Side-chain replacements in an antibody Fv against a Leptospira DUF1508 protein

The site on this DUF1508 domain-containing protein from Leptospira poses a mixed chemical problem. Its strands present hydrophobic side chains among charged and polar groups, and a neighbouring helix adds more nonpolar surface. A binder has to cover the hydrophobic parts while satisfying the polar groups it takes out of water.

Target sequence: MKQYKSCLGVSELSNWKFFYKETSNGIYHFLGLRNSGNEVSYHGEGYDEVLSKCIEFAKIVEKNIQNI

Starting Fv: VH: QVQLVQSGSELKKPGASVKVSCKASGYPSDLPKVNWVRQAPGQGLEWMGWIIAEPDVQTYAQGFTGRFVFSLDTSVSTAYLQISSLKAEDTAVYYCARNLRNQSSNSIYYNLLKVWGQGTTVTVSS VL: DIQMTQSPSTLSASVGDRVTITCRASQSIGNYLAWYQQKPGKAPKLLIYKASTLHSGVPSRFSGSGSGTEFTLTISSLQPDDFATYYCQQGIIVPLTFGQGTKLEIK

The predicted pose of the binder on its target:
Amino acid sequence: MKQYKSCLGVSELSNWKFFYKETSNGIYHFLGLRNSGNEVSYHGEGYDEVLSKCIEFAKIVEKNIQNI
Amino acid sequence: QVQLVQSGSELKKPGASVKVSCKASGYPSDLPKVNWVRQAPGQGLEWMGWIIAEPDVQTYAQGFTGRFVFSLDTSVSTAYLQISSLKAEDTAVYYCARNLRNQSSNSIYYNLLKVWGQGTTVTVSS
Amino acid sequence: DIQMTQSPSTLSASVGDRVTITCRASQSIGNYLAWYQQKPGKAPKLLIYKASTLHSGVPSRFSGSGSGTEFTLTISSLQPDDFATYYCQQGIIVPLTFGQGTKLEIK
């Protein structure tokens, strides 16, 4: 199983960095890390779909933080 | 079951340095994110910060941005806390702690501390 | 920073009592709250996360409730093993912060 690689081009979540890895059976595992340490993850088939879901989770966290 | 095993108690003089180790053992033994927590005698818990292995990120709480350094050696599954220029007020129990990520789950993770080391007592006295 | 305030600081109770410990956050934290138990000379132990979710292996007499700024930990029937100090902790934003603790003493 390969180490996580950085995702480029996720500009709308400046407090976040996203990473991914692909398993030998074609499953993508995404990890989102906020500079506050909040984490989100998602896995499945299809790079763009999995990334989109992971971003969706990160936006939920951002909304919760903005309401403080 | 993962366990965090910390190095033994330390007796130090003011001005010295100490390096506390925190080794992960059992399964899974990786250390993706390690928290450090201080507890002074008779006092509550105080979050010091964390180190994240990948990406390589250290975050320190405001009171810990100077003499306190977190590091990680992934080849031996060990996290370290180094305290330099020790002061009497550094006398405390130092804990390492981590969350466990659910590898098969699609989720939002809470910043919580599921697994704790046994603690390392650092005593600083003249 | 989000300040966490627990009450009471010390609570004396008898075996079999129902006890309630309160935790207040200085700002809304949603359900990003955890409760820990710490016995003398031991590391803290996670009891509850997400305000109300019981951690694996924790007795069902423990329960948590609340959201936003007000949270409670309840022990429905106090046992001798429950003598400890209890801490709440917010996990929504850095720095992570704990309450000052509640020492539960058994009469």
């Amino acid at each position: 199983m390969k180490q996580y690689k950085s995702c480029l081009g996720v500009s709308e979540l400046s407090n976040w960095k996203f990473f991914y890895k692909e398993t030998s059976n074609g499953i993508y595992h995404f990890l989102g890390l906020r500079n506050s340490g909040n984490e989100v993850s998602y896995h499945g088939e299809g790079y763009d779909e999995v990334l989109s879901k992971c971003i969706e989770f990160a936006k939920i966290v951002e909304k919760n933080i903005q309401n403080i | 079951q993962v366990q965090l095993v910390q190095s033994g108690s330390e007796l130090k003089k003011p001005g010295a340095s100490v390096k506390v180790s925190c080794k992960a053992s059992g399964y899974p033994s990786d250390l993706p994110k390690v928290n450090w927590v201080r507890q002074a005698p008779g006092q509550g818990l105080e979050w010091m910060g964390w180190i994240i292995a990948e990406p390589d990120v250290q975050t320190y709480a405001q009171g810990f941005t100077g003499r306190f350094v977190f590091s990680l050696d992934t080849s031996v599954s060990t996290a370290y806390l180094q305290i330099s220029s020790l002061k009497a007020e550094d006398t405390a129990v130092y804990y390492c702690a981590r969350n466990l990520r659910n590898q098969s789950s699609n989720s939002i993770y809470y910043n919580l501390l599921k697994v704790w080391g046994q603690g390392t007592t650092v005593t600083v006295s003249s | 920073d989000i300040q966490m305030t627990q009450s009471p600081s010390t609570l004396s109770a008898s075996v079999g009592d129902r006890v309630t410990i309160t935790c207040r956050a200085s700002q809304s934290i949603g359900n990003y709250l955890a409760w820990y138990q710490q016995k003398p000379g031991k590391a803290p132990k996670l009891l509850i996360y997400k305000a109300s979710t019981l951690h694996s292996g924790v007795p069902s007499r423990f329960s948590g409730s609340g959201s936003g700024t007000e949270f409670t930990l309840t022990i429905s029937s106090l046992q001798p093993d429950d003598f400890a100090t209890y801490y709440c902790q917010q996990g929504i934003i850095v720095p992570l912060t704990f309450g000052q603790g509640t020492k539960l003493e058994i009469k």

All structures and all shifts in binding are computed predictions, unconfirmed by measurement. Numbering is sequential along each chain. Binder residues are labelled heavy or light, and unlabelled residues belong to the target. Each candidate is built on the current lead, initially the starting Fv.

1. Introduced together, heavy proline 55 to asparagine and heavy isoleucine 108 to tryptophan give a predicted affinity that is compromised. In the lead, heavy Pro55 in CDR-H2 rests on Phe19 and Leu33, while heavy Ile108 in CDR-H3 fits against Val40, Phe57, Ile60 and Val61. The candidate cannot be placed reliably, so excess polarity at the first site and crowding at the second are only possibilities.

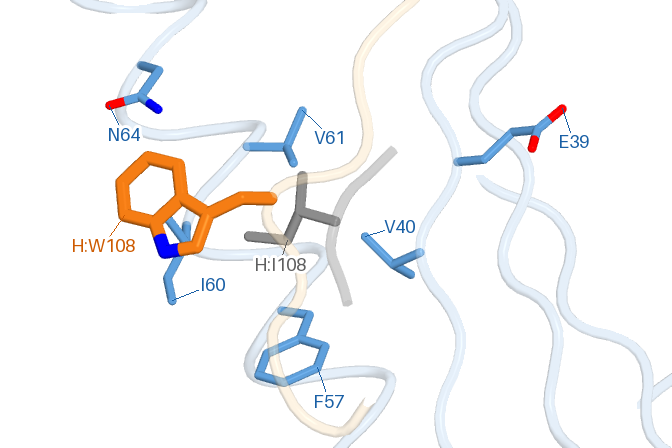
Heavy isoleucine 108 to tryptophan is overlaid on the earlier pose near Val40, Phe57, Ile60 and Val61, with the old side chain gray, the new one orange and target residues blue. In every panel, a dashed line is a polar contact in that particular model; some don't hold up in repeat predictions, and the text doesn't count them.

2. Carrying heavy tryptophan 50 to glutamine, the binder is unchanged in predicted binding. The CDR-H2 indole lies against Gly37, whereas glutamine only grazes Ser36 and Gly37. New contacts from other binder residues to Lys17, Phe19 and Leu31 may compensate. The replacement is not kept.

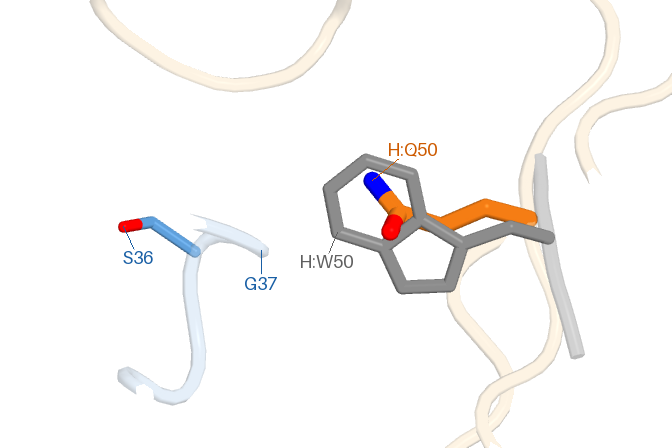
Heavy tryptophan 50 to glutamine is shown beside Ser36 and Gly37.

3. For the candidate with heavy asparagine 106 to threonine, heavy isoleucine 108 to tryptophan and light tyrosine 32 to glutamate, the computed strength of binding shrinks. In the lead, heavy Asn106 touches Tyr42 and hydrogen-bonds to His43, and light Tyr32 bonds to Asn64. No dependable pose emerges. Both candidates with heavy Trp108 share this problem, which casts suspicion on it without isolating it.

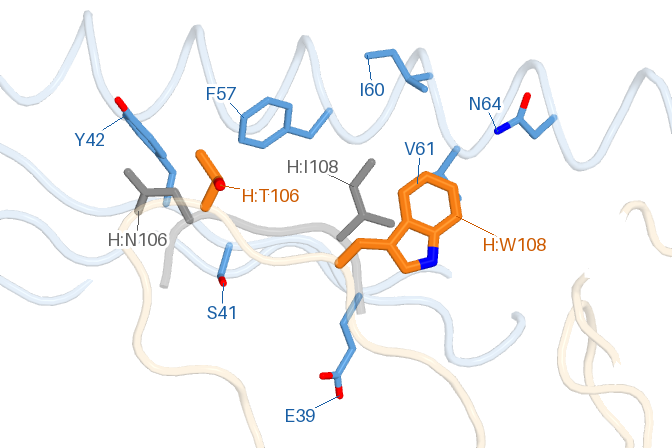
Heavy isoleucine 108 to tryptophan and heavy asparagine 106 to threonine appear with Tyr42, Phe57, Ile60 and Val61.

4. The pairing of heavy isoleucine 52 to phenylalanine and heavy proline 55 to valine is predicted to outperform the current lead by a wide margin. Heavy Phe52 keeps the isoleucine's contact with Leu33 and adds Leu31 and Glu39. Heavy Val55 stays on Phe19 and exchanges Leu33 for Tyr4. Together they probably cover the hydrophobic strand face more fully, and both are carried forward.

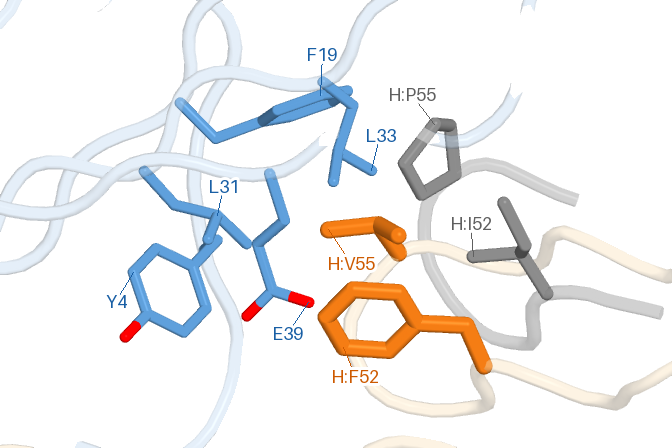
Heavy proline 55 to valine and heavy isoleucine 52 to phenylalanine are shown with Tyr4, Phe19, Leu31, Leu33 and Glu39.

5. With heavy arginine 101 to serine and heavy asparagine 106 to glycine, the modelled interaction is essentially unaffected. CDR-H3 gives up a salt bridge to Glu39 and the asparagine's hydrogen bonds to His43, while the heavy Ser105 backbone switches from Ser41 to His43. The lost polar contacts may do little more than repay their cost in desolvation. The lead stands.

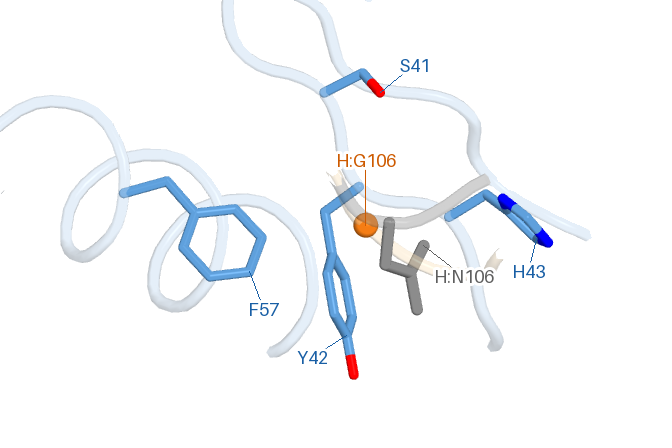
Heavy asparagine 106 to glycine is shown near Ser41, Tyr42, His43 and Phe57.

6. Introduced into the binder, heavy glutamate 54 to tyrosine and heavy asparagine 106 to phenylalanine lower the predicted affinity. Heavy Tyr54 retains Tyr4 and adds Lys2, while heavy Phe106 leaves Tyr42 and His43 for Phe57. The heavy Arg101 salt bridge to Glu39 and the heavy Ser105 bond to Ser41 also disappear. The new packing apparently fails to offset these losses.

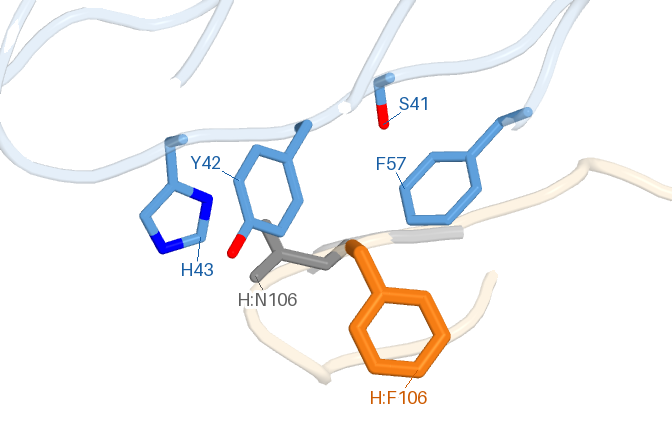
Heavy asparagine 106 to phenylalanine appears with Ser41, Tyr42, His43 and Phe57.

7. Carrying heavy valine 55 to tyrosine, the binder is severely impaired in predicted binding. The ring reaches Phe19, Leu31 and Leu33 but abandons Tyr4, and heavy Phe52 loses Leu31. This single replacement suggests that a large side chain here disrupts the way the two CDR-H2 residues share the surface.

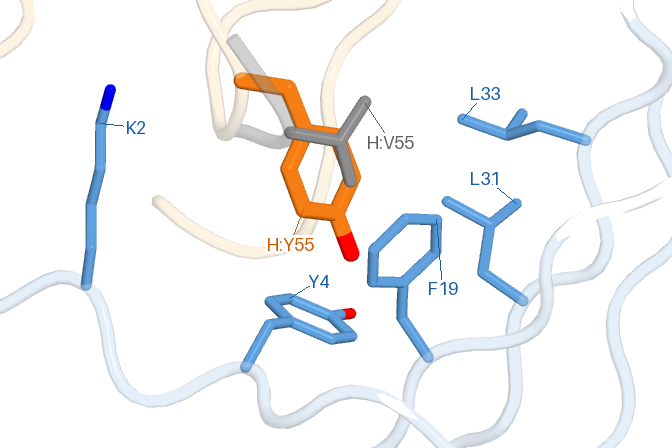
Heavy valine 55 to tyrosine is shown among Tyr4, Phe19, Leu31 and Leu33.

8. For the candidate with heavy serine 105 to tyrosine and heavy asparagine 106 to tyrosine, the expected strength of binding falls. Both rings lean on Tyr42, and heavy Tyr106 also meets Phe57. Hydrogen bonds to Ser41, His43 and Gly37 are lost, and heavy Ile108 leaves Ile60, so the added bulk may unseat CDR-H3.

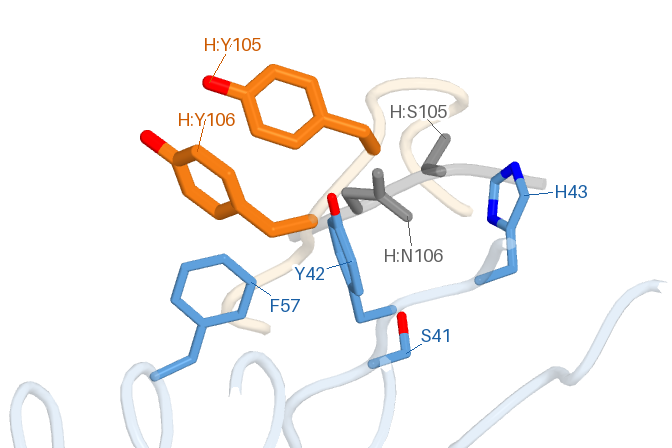
Heavy asparagine 106 to tyrosine and heavy serine 105 to tyrosine appear beside Ser41, Tyr42, His43 and Phe57.

9. The combination of heavy asparagine 106 to glycine and light valine 94 to aspartate is computed to outperform the current lead. Glycine again gives up the His43 bonds, while light Asp94 in CDR-L3 keeps the valine's packing and backbone bond with Ser36. Heavy Trp50 and heavy Val57 gain Leu33, and heavy Lys33 trades its Glu39 salt bridge for a bond to the Gly37 backbone. The benefit may come from this resettling rather than any direct new contact. Both replacements are kept.

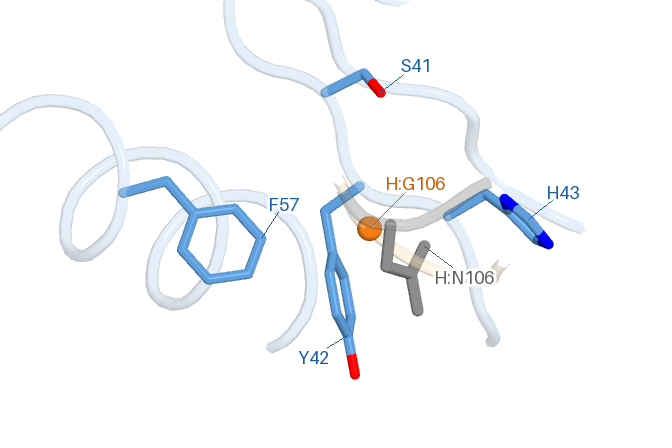
Heavy asparagine 106 to glycine is drawn with Ser41, Tyr42, His43 and Phe57.

10. With heavy glycine 106 to tryptophan and light isoleucine 93 to glycine, the modelled interaction suffers. The indole gains Tyr42 and Phe57, but heavy Ile108 loses Ile60 and heavy Tyr109 loses Ser41. Removing the light Ile93 side chain also sacrifices packing against Ser36, Ile65 and Ile68. Either replacement could account for the decline.

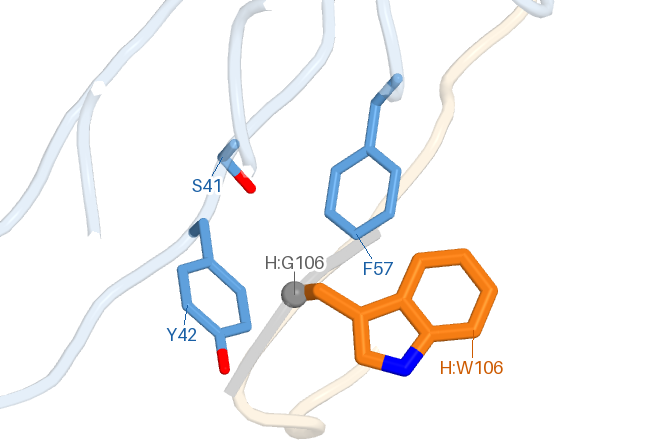
Heavy glycine 106 to tryptophan is shown near Ser41, Tyr42 and Phe57.

11. Introduced together, heavy valine 57 to glutamine, heavy tyrosine 110 to phenylalanine and light isoleucine 92 to leucine improve the predicted affinity. Heavy Gln57 in CDR-H2 keeps Leu33, adds Phe19 and hydrogen-bonds to Lys17, as suits a longer side chain with a polar tip. Neither ring at heavy position 110 makes a lasting contact, and light Leu92 holds Asn38 and Ile68 but releases Ile65. Heavy Ala53 also gains a backbone bond to Gln3, and light Tyr32 reaches Ile68. The contributions cannot be separated, and all three replacements enter the lead.

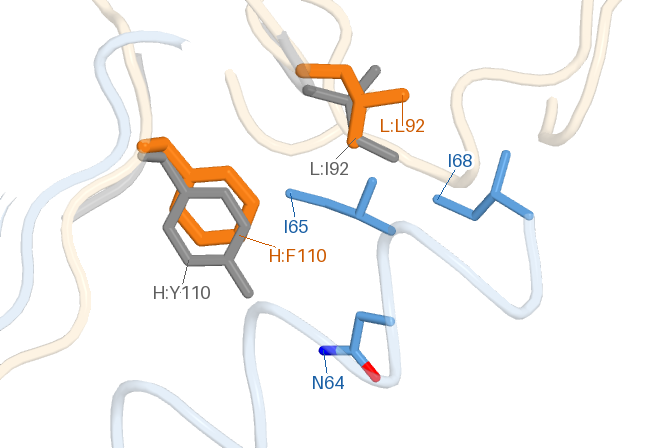
Light isoleucine 92 to leucine and heavy tyrosine 110 to phenylalanine appear with Asn64, Ile65 and Ile68.

12. Carrying heavy valine 55 to methionine, heavy glycine 106 to leucine and heavy tyrosine 109 to lysine, the binder is impaired in computed binding. Methionine adds Leu31 and leucine meets Phe57, but lysine loses the tyrosine's packing on Glu39 and Val40 and its bond to Ser41, retaining only the backbone bond to Glu39. Backbone pairing of heavy Ser105 with His43 and heavy Ser107 with Ser41 also breaks, which plausibly outweighs the gains.

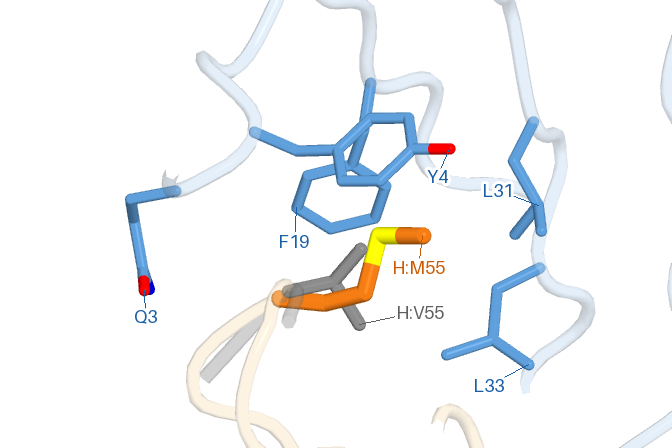
Heavy valine 55 to methionine is shown with Tyr4, Phe19, Leu31 and Leu33.

13. For the candidate with heavy serine 107 to leucine and heavy asparagine 111 to isoleucine, the predicted strength of binding shrinks. Heavy Leu107 turns toward Val40, Phe57 and Val61, and heavy Ile108 loses Val40. The backbone bond to Ser41 passes from heavy position 107 to heavy Gly106, and the pairing with His43 is lost, suggesting that the loop slips by one residue. Heavy position 111 only brushes the target in either form.

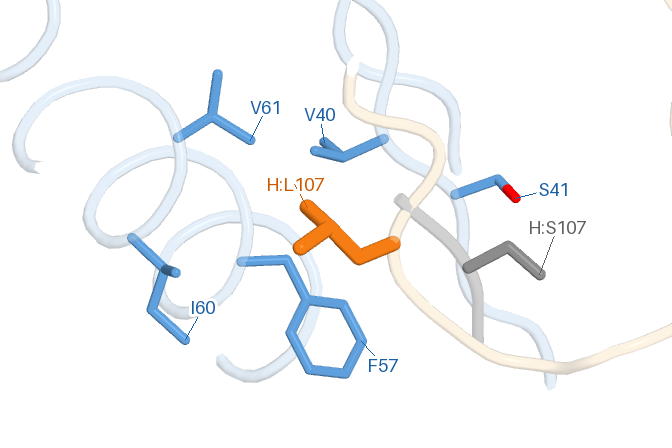
Heavy serine 107 to leucine appears among Val40, Ser41, Phe57, Ile60 and Val61.

14. The pairing of heavy valine 55 to tyrosine and heavy tyrosine 109 to histidine is predicted to fall far below the current lead. Histidine preserves the contacts with Glu39, Val40 and Ser41. Heavy Tyr55 touches Ser6 and Phe19 and bonds to the Tyr4 backbone, but CDR-H2 loses its backbone bonds to Gln3 and Tyr4, and heavy Gln57 leaves Phe19. Given candidate 7, heavy Tyr55 is the likelier cause.

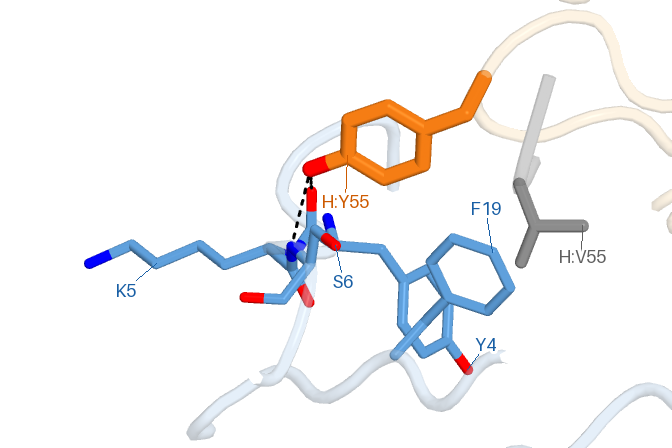
Heavy valine 55 to tyrosine is shown near Tyr4, Lys5, Ser6 and Phe19, with the old binder overlaid on the new pose.

15. With light glycine 91 to threonine, the modelled interaction benefits. Neither residue at this CDR-L3 position holds a contact with the target. Instead, heavy Phe110 gains Asn38 and Val61, and heavy Asn111 bonds to the Ser36 backbone, although heavy Tyr109 loses Val40 and Ser41 and heavy Ser105 loses Tyr42. Threonine may act indirectly by repositioning CDR-H3, and it is retained.

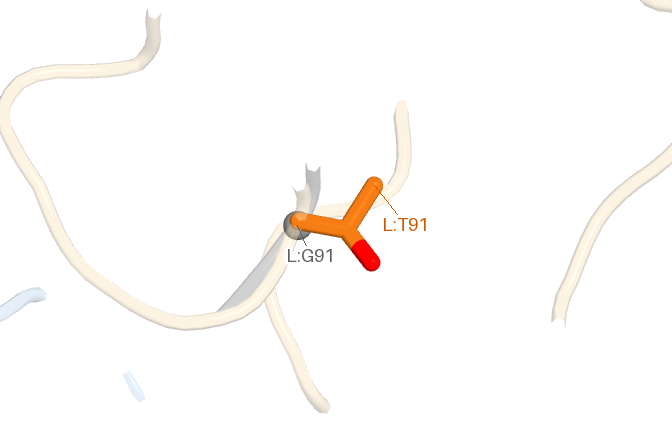
Light glycine 91 to threonine is shown with no target residue close enough to draw.

16. Introduced into the binder, heavy tyrosine 109 to histidine and light glycine 30 to phenylalanine compromise the expected affinity. Histidine keeps Glu39 and recovers Val40 and Ser41, and light Phe30 in CDR-L1 covers Asn64 and Ile68, where glycine only skims the latter. The cost may lie elsewhere, since heavy Phe52 loses Leu33 and heavy Phe110 loses Asn38 and Val61.

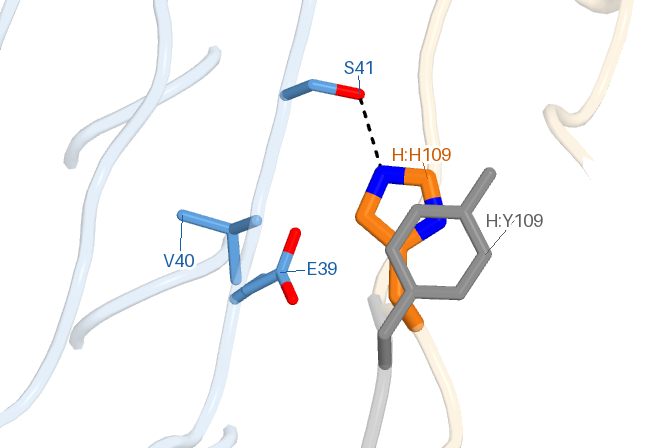
Heavy tyrosine 109 to histidine appears beside Glu39, Val40 and Ser41.

17. Carrying heavy proline 28 to threonine, heavy aspartate 56 to glycine and heavy serine 105 to proline, the binder is about unchanged in predicted binding. The first two positions, in CDR-H1 and CDR-H2, have no persistent target contact before or after. Heavy Pro105 no longer packs against His43 but keeps the backbone hydrogen bonds to it, which may explain the tolerance. None is adopted.

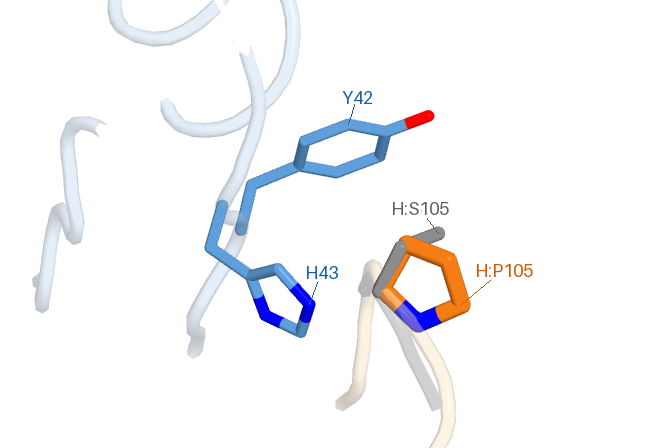
Heavy serine 105 to proline is shown with Tyr42 and His43.

The best design is candidate 15, which also carries the replacements of candidates 4, 9 and 11. It is predicted to bind far better than the starting Fv, and its interface is modelled with confidence.

Final Fv: VH: QVQLVQSGSELKKPGASVKVSCKASGYPSDLPKVNWVRQAPGQGLEWMGWIFAEVDQQTYAQGFTGRFVFSLDTSVSTAYLQISSLKAEDTAVYYCARNLRNQSSGSIYFNLLKVWGQGTTVTVSS VL: DIQMTQSPSTLSASVGDRVTITCRASQSIGNYLAWYQQKPGKAPKLLIYKASTLHSGVPSRFSGSGSGTEFTLTISSLQPDDFATYYCQQTLIDPLTFGQGTKLEIK

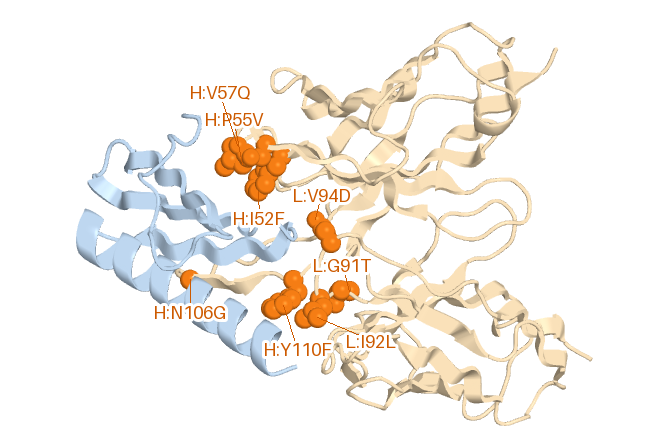
The final complex shows the target in pale blue and the binder in pale orange, with side chains that differ from the start as orange spheres.

On the face formed by Tyr4, Phe19, Leu31 and Leu33, the predictions favor an aromatic heavy Phe52 paired with a compact heavy Val55. Heavy Gln57, adopted alongside other replacements, extends this cover with a polar tip for Lys17. Tyrosine at heavy position 55 is the clearest thing to avoid.

Along Glu39, Ser41 and His43, they favor backbone pairing through heavy positions 109, 107 and 105, with heavy Ile108 against Val40 and the helix, and heavy Lys33 and heavy Arg101 meeting the charge of Glu39. Glycine or asparagine suits heavy position 106. Every candidate with a large hydrophobic residue at heavy position 106 or 107, or tryptophan at heavy position 108, has weaker predicted binding, although each also carries other replacements.

In the light chain, the favored design places Tyr32 and Leu92 against the target's Ile68, and Asp94 against the target's Ser36. Light Thr91 appears to support the packing of heavy Phe110 without touching the target. Overall, the predictions favor side chains that add coverage while preserving their neighbours' packing and the backbone pairing of both heavy-chain loops.